Biochemist: How does a binder grip a surface where exposed aromatic and aliphatic side chains lie among carboxylates that are costly to strip of water? That is the problem at this site on a DUF4258 domain-containing protein from Deinococcus.

The target is: MTGGFDFTTEEVQQWEIDAIWQAIDESTLRFSLHAASELSLDALTTEDVLDAISLYDEVSKDLPDNDLGRAAGINFDRHLETVTIRAKVGWNRNGYYIVITVMSN

The starting minibinder is: QLLTKVEVRKMPKEEAARLFRPAPGYRNAYVVRAPYRSLRDAKAMSDLLRERLDVRGGALGRDLGVLRYVTDSEEDARRVAAALEEIRRELQ

Co-folded model of the target and the binder:
Amino acid sequence: MTGGFDFTTEEVQQWEIDAIWQAIDESTLRFSLHAASELSLDALTTEDVLDAISLYDEVSKDLPDNDLGRAAGINFDRHLETVTIRAKVGWNRNGYYIVITVMSN
Amino acid sequence: QLLTKVEVRKMPKEEAARLFRPAPGYRNAYVVRAPYRSLRDAKAMSDLLRERLDVRGGALGRDLGVLRYVTDSEEDARRVAAALEEIRRELQ
């Protein structure tokens, strides 16, 4: 995909991370309404999510899967003292990266 | 006022970091602030710091081109500051 992800491999590529980080630097990373509601429910801030993306401990890719209905994207996991934050970043076909899911465990 | 070297600053715990959990009874925290030039460098600094000093992730964050480490221990803050100075030299 132009500007999105490489879905020919499950391995997260450095250029995919770099592109998402460029969106952070340019303030073009969006948050979906679903992700915004998850922040409120978990008492997280957008800065918590941006820190998880920039200082992540683990990264993984979800490939498109029509059978599972799973949204494609890259998961950034950050292990904190009492919680692990996972932020999933997708690509909107209108041409921008977007945080589509935020979870904390 | 750009930070050019690693700094250690004492501040009230309420101002340090939301996810930091100081020992009971402390009113202040020590914050180590280390400048970085890119998110790639910030990530590398974080990874190396965790590897070398067994730093748990809950005290690390970033703010305005600065990597932040928060602790209730002055000794830990000085050890982390020294490590970050060395790491910065290695990364240039």

Structural biologist: The structures and outcomes we discuss are predictions, and real binding may differ. At the start, the binder's second helix lies against target W21, L55 and Y56, while its third strand forms backbone hydrogen bonds with target R78.

Biochemist: Each swap is in the binder, judged against the working design, meaning the best so far. What happens with R21N and K43W?

Structural biologist: That design is expected to be a much weaker binder, with no reliable placement on the target. Loop residue R21 has no lasting contact, but K43, on the second helix, rests against target W21, L55 and Y56 and hydrogen-bonds to the Y56 backbone. An indole may fit poorly there, though the swaps aren't separated.

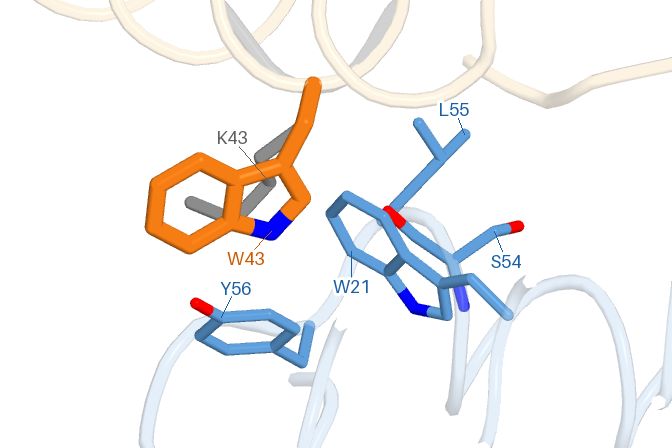
K43W, with the old side chain gray, the new one orange, and target W21, S54, L55 and Y56 blue. Each close-up shows one of several predicted models, with close polar atoms joined by dashes; the text goes by what most predictions agree on, which may be fewer bonds.

Biochemist: And R40Y with K43T?

Structural biologist: The pair is computed to be strongly unfavorable, leaving the binding position uncertain. Helix residue R40 touches target Q14 and forms a salt bridge with target D18. Tyrosine lacks that charge and threonine lacks lysine's reach, so either could be responsible.

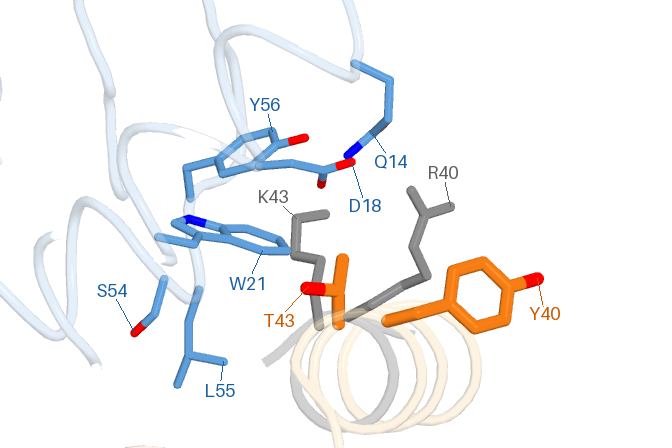
R40Y and K43T beside target Q14, D18, W21 and Y56.

Biochemist: What about L39V?

Structural biologist: It is far superior by the score and becomes the working design. Leucine at this helix position meets only target W21; valine nestles against target W21, I24, D25 and S54, with a backbone hydrogen bond to D25. The shorter side chain probably lets the helix sit closer. Meanwhile, binder R62 moves its salt bridge from target D51 to E47, and binder G57 loses its bond to target R78.

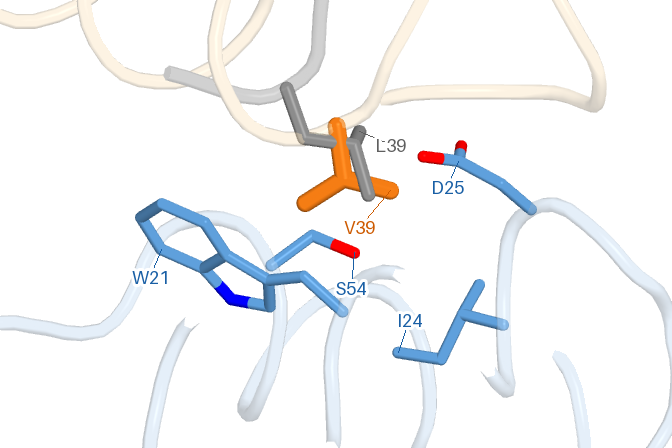
L39V among target W21, I24, D25 and S54.

Biochemist: How does K43Y fare?

Structural biologist: This design is expected to be a weaker binder. Tyrosine still touches target W21 and Y56, but loses target L55 and the hydrogen bond to the Y56 backbone. A ring apparently cannot replace lysine's flexible stem and donor tip.

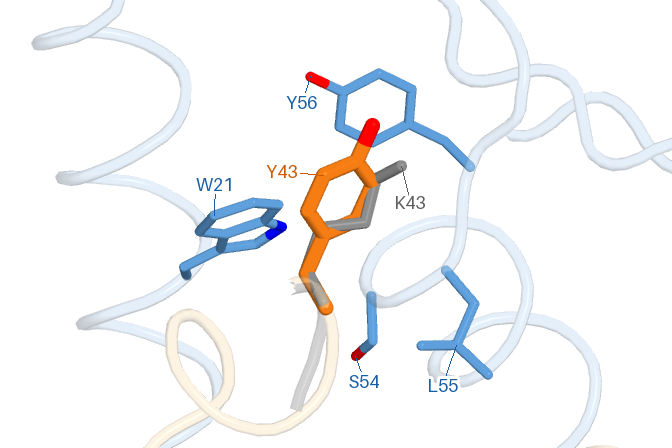
K43Y beside target W21, L55 and Y56.

Biochemist: And L67D, on the fourth strand?

Structural biologist: It is computed to be highly unfavorable. A leucine resting on target L55 gives way to a carboxylate near target E47 and D51. The binder shifts and loses backbone bonds to target R78 and D51, plausibly through both repulsion and lost hydrophobic contact.

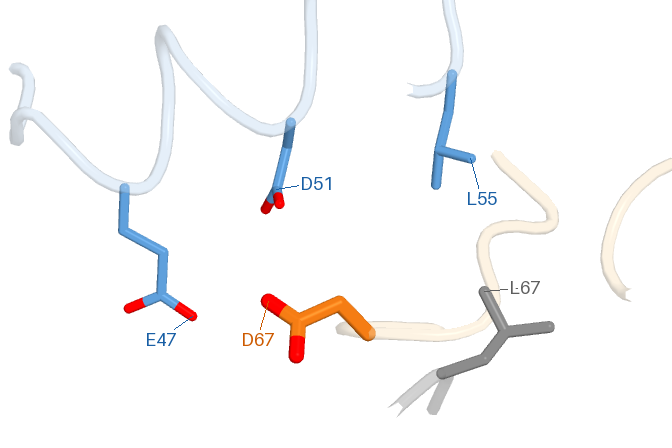
L67D near target E47, D51 and L55.

Biochemist: What if V39L accompanies K43Y?

Structural biologist: The design is far inferior by the score and has no dependable pose. It removes both the closely fitted valine and the hydrogen-bonding lysine. K43Y alone costs less, which again suggests that valine matters.

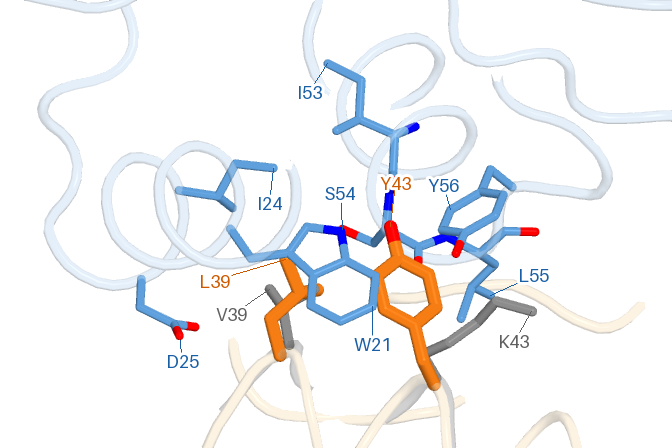
V39L and K43Y with target W21, I24, D25 and Y56.

Biochemist: What does K43N do?

Structural biologist: A much weaker binder is expected, with no clear docking position. Asparagine can donate hydrogen bonds, but is probably too short to lie along target W21 and reach the target Y56 backbone as lysine does.

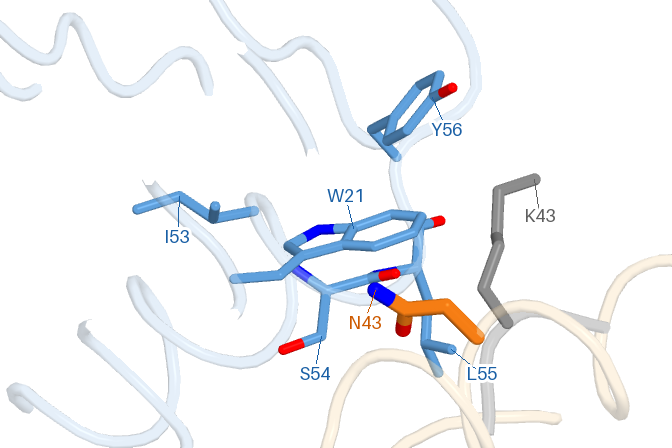
K43N near target W21, L55 and Y56.

Biochemist: How about G61A with R88D?

Structural biologist: Together they are computed to be very unfavorable, and the complex becomes uncertain. Loop residue G61 grazes target D51, L55 and R78, while R88, on the third helix, has no regular target partner. A methyl might crowd the loop, or the charge reversal might disturb the binder.

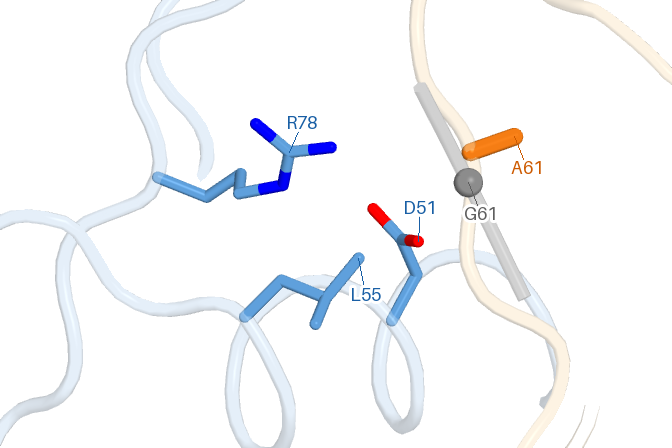
G61A beside target D51, L55 and R78.

Biochemist: And the loop swaps P22R and R62L?

Structural biologist: By the score, that design is far inferior. Position 22 loses its glancing contact with target E81 and T82. L62 keeps the backbone bond to target D51 and contact with target S54 and L55, but cannot form the salt bridge to target E47. That loss may contribute.

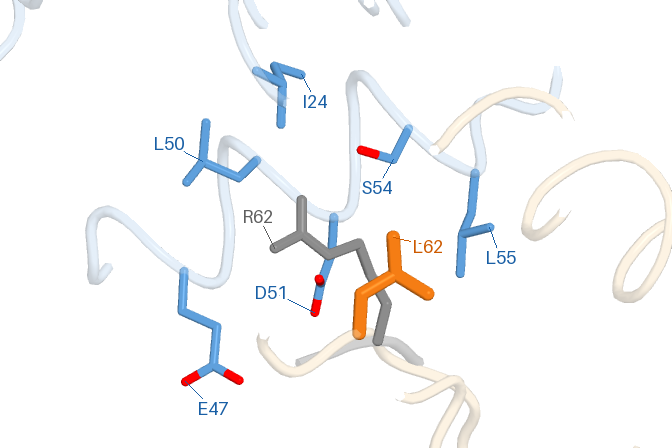
R62L with target E47, D51, S54 and L55.

Biochemist: What comes of K43N plus L60V?

Structural biologist: It is expected to be a far weaker binder and cannot be placed reliably. L60 normally bonds to target R78 through its backbone, but K43N alone already does similar damage, so we learn little about valine here.

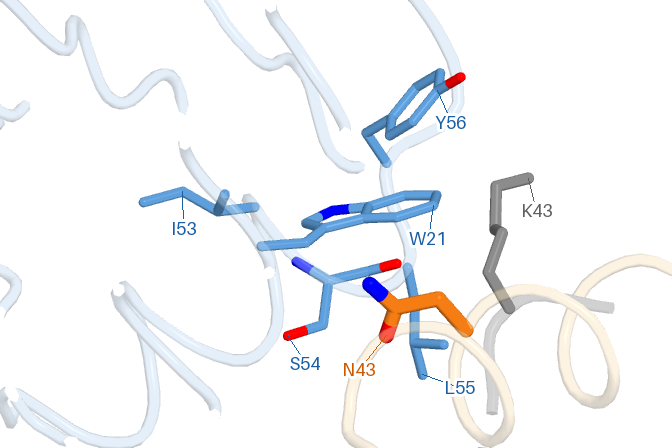
K43N alongside target W21, S54, L55 and Y56.

Biochemist: What about A42L with L60Y?

Structural biologist: The pair is computed to be favorable, and both enter the working design. On the helix, alanine only brushes target L55, whereas leucine settles against it. On the strand, tyrosine leans on target R78, and the backbone bond to that residue passes from position 60 to binder A59. The pose shifts, bringing binder A23 and R56 to target E81, while R62 loses its salt bridge. Better hydrophobic coverage may explain the gain, but neither swap can take sole credit.

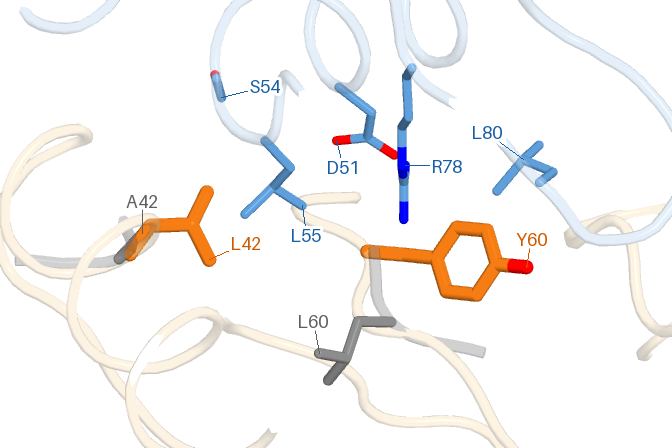
A42L and L60Y near target L55, R78 and L80.

Biochemist: And R21I?

Structural biologist: It is essentially level by the score, so the working design stays. In the current pose, R21 forms a salt bridge with target D48, bonds to the target A43 backbone and touches target L80. Isoleucine simply rests against that aspartate and leucine, suggesting the polar contacts bring little net benefit.

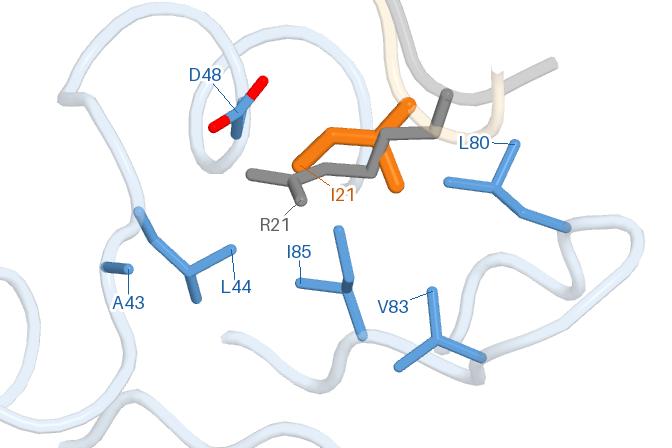
R21I among target A43, D48 and L80.

Biochemist: How do P24R and G58A compare?

Structural biologist: They are computed to be about neutral and aren't kept. Loop position 24 loses a faint contact with target T82, while A58 on the strand just reaches target R78 and L80. Both look peripheral, and gains and losses elsewhere may cancel.

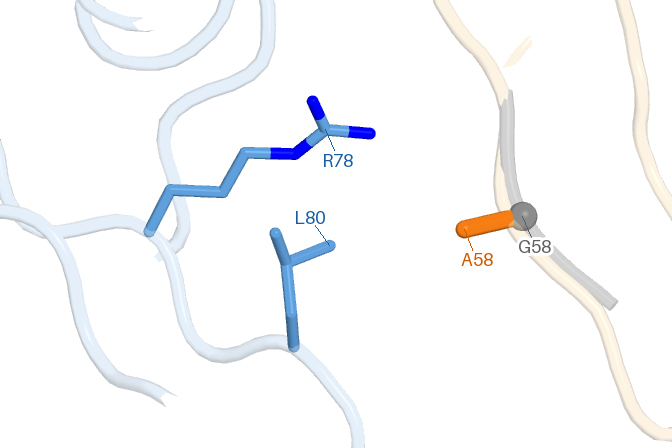
G58A beside target R78 and L80.

Biochemist: What of A59D with L64A?

Structural biologist: That design is inferior by the score. Loop position 64 has no persistent contact either way, but D59 loses the backbone bond to target R78. The binder shifts, Y60 takes over that bond, and salt bridges to target D48 and E81 disappear. Aspartate may suit this strand poorly, though it isn't tested alone.

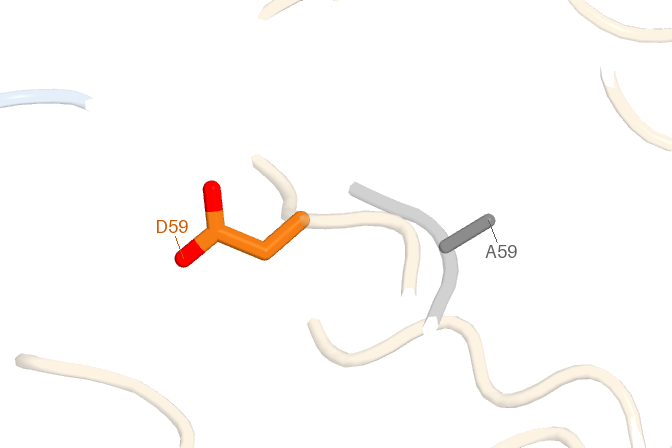
A59D in close-up.

Biochemist: And R21I together with P22D?

Structural biologist: This is expected to be a stronger binder, and it becomes the working design. I21 again lies against target D48 and L80. Where proline has no stable contact, D22 meets target L80 and E81 and hydrogen-bonds to the E81 backbone. Since R21I alone is neutral, the gain points to P22D, at least beside isoleucine. Its new contacts seem to outweigh the nearby like charge.

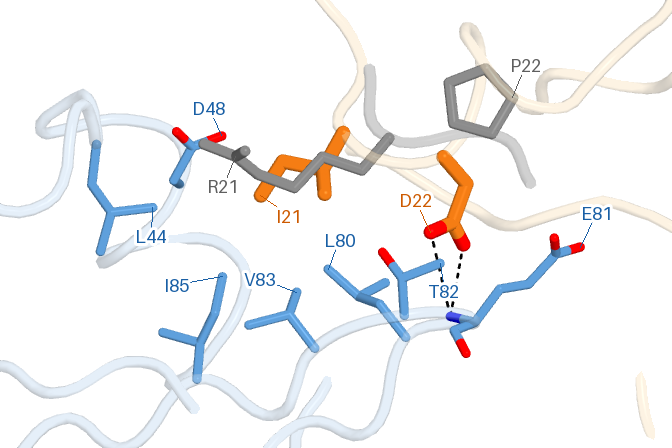
R21I and P22D with target D48, L80 and E81.

Biochemist: What happens with R50K and R56M?

Structural biologist: They are computed to be strongly unfavorable. Helix residue R50 pairs with target D57, and loop residue R56 with target E81. Lysine hardly reaches its partner, methionine holds no contact, and hydrogen bonds to target Y56 and R78 also go. Arginine's reach and charge may matter at either position or both.

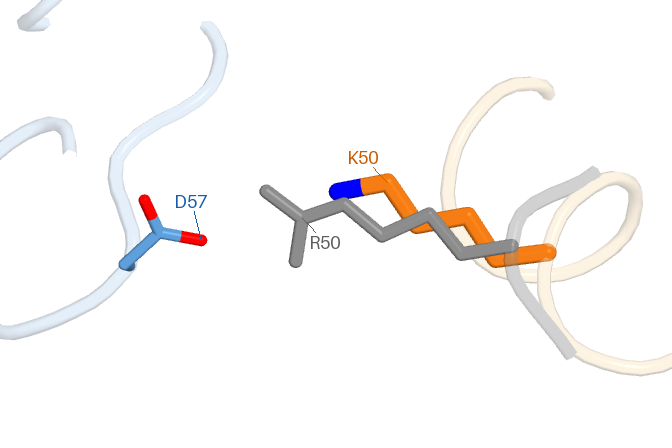
R50K beside target D57.

Biochemist: And R56N with Y60D?

Structural biologist: A much weaker binder is expected, without a trustworthy pose. Asparagine cannot keep the salt bridge to target E81. Y60 by now only skims target D51, L55, R78 and L80, but aspartate would put charge near a carboxylate and leucines. Either swap could hurt.

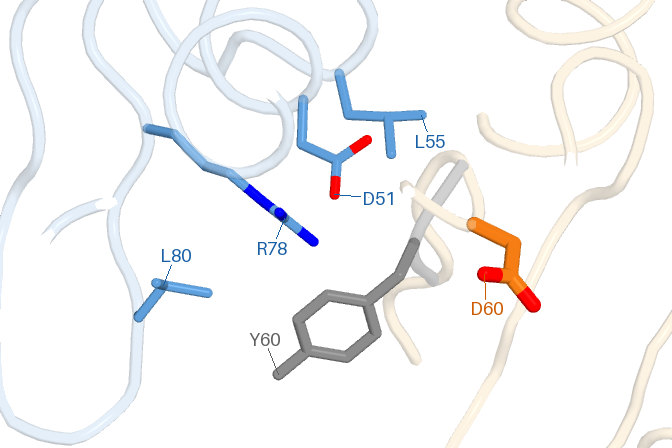
Y60D near target D51, L55, R78 and L80.

Biochemist: What does A59L do?

Structural biologist: It is far inferior by the score. Leucine keeps the backbone bond to target R78 and adds contact with target L55. However, binder D22 leaves target L80, K43 loses its hydrogen bond and R56 its salt bridge. The extra bulk probably wedges other parts of the interface apart.

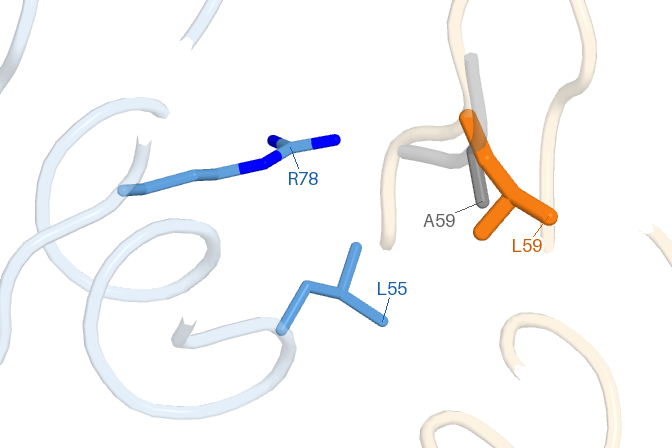
A59L with target L55 and R78.

Biochemist: How about Y60F with R62E?

Structural biologist: The combination is computed to be very unfavorable, and no convincing complex emerges. Phenylalanine removes a hydroxyl from a lightly engaged ring, while glutamate replaces an arginine lying against target E47. Repulsion is a plausible cause, though the pairing leaves it unproven.

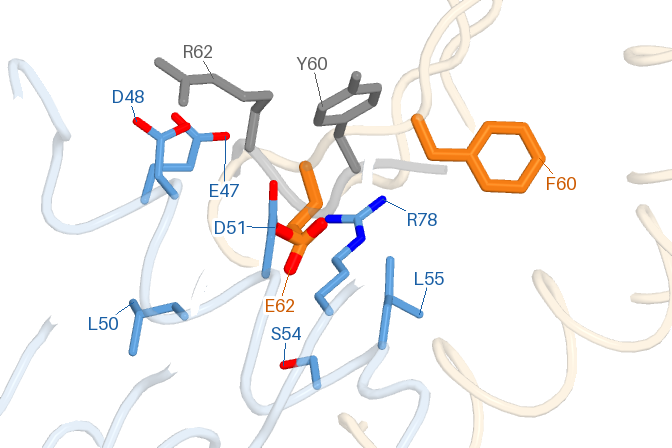
Y60F and R62E near target E47, D48, D51 and R78.

Biochemist: Which design is best overall?

Structural biologist: The one carrying R21I, P22D, L39V, A42L and L60Y. It is expected to be a much stronger binder than the start, and its interface is predicted with confidence.

Its sequence is: QLLTKVEVRKMPKEEAARLFIDAPGYRNAYVVRAPYRSVRDLKAMSDLLRERLDVRGGAYGRDLGVLRYVTDSEEDARRVAAALEEIRRELQ

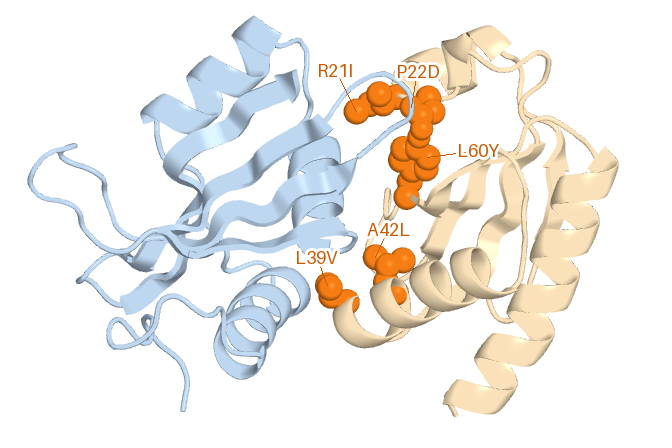
The final complex, with the target pale blue, the binder pale orange and side chains that differ from the start as orange spheres.

Biochemist: So what does this target want from a binder?

Structural biologist: The predictions favor a helix fitted closely around target W21 and L55: compact valine at binder position 39, and lysine at 43 to reach the target Y56 backbone. Leucine at 42 and tyrosine at 60 are favored as a pair. On the strand, small alanine at 59 bonds through its backbone to target R78, while loop residues I21 and D22 cover target L80. Arginines at 40, 50, 56 and 62 meet target D18, D57, E81 and E47 respectively, although each is replaced only in paired swaps.

The predictions disfavor leucine at 39 or 59, aromatic or short side chains at 43, and aspartate at 67. With less certainty, they also argue against acids at 59, 60 and 62, whereas the aspartate at 22, which finds a backbone partner, appears to suit this acidic surface.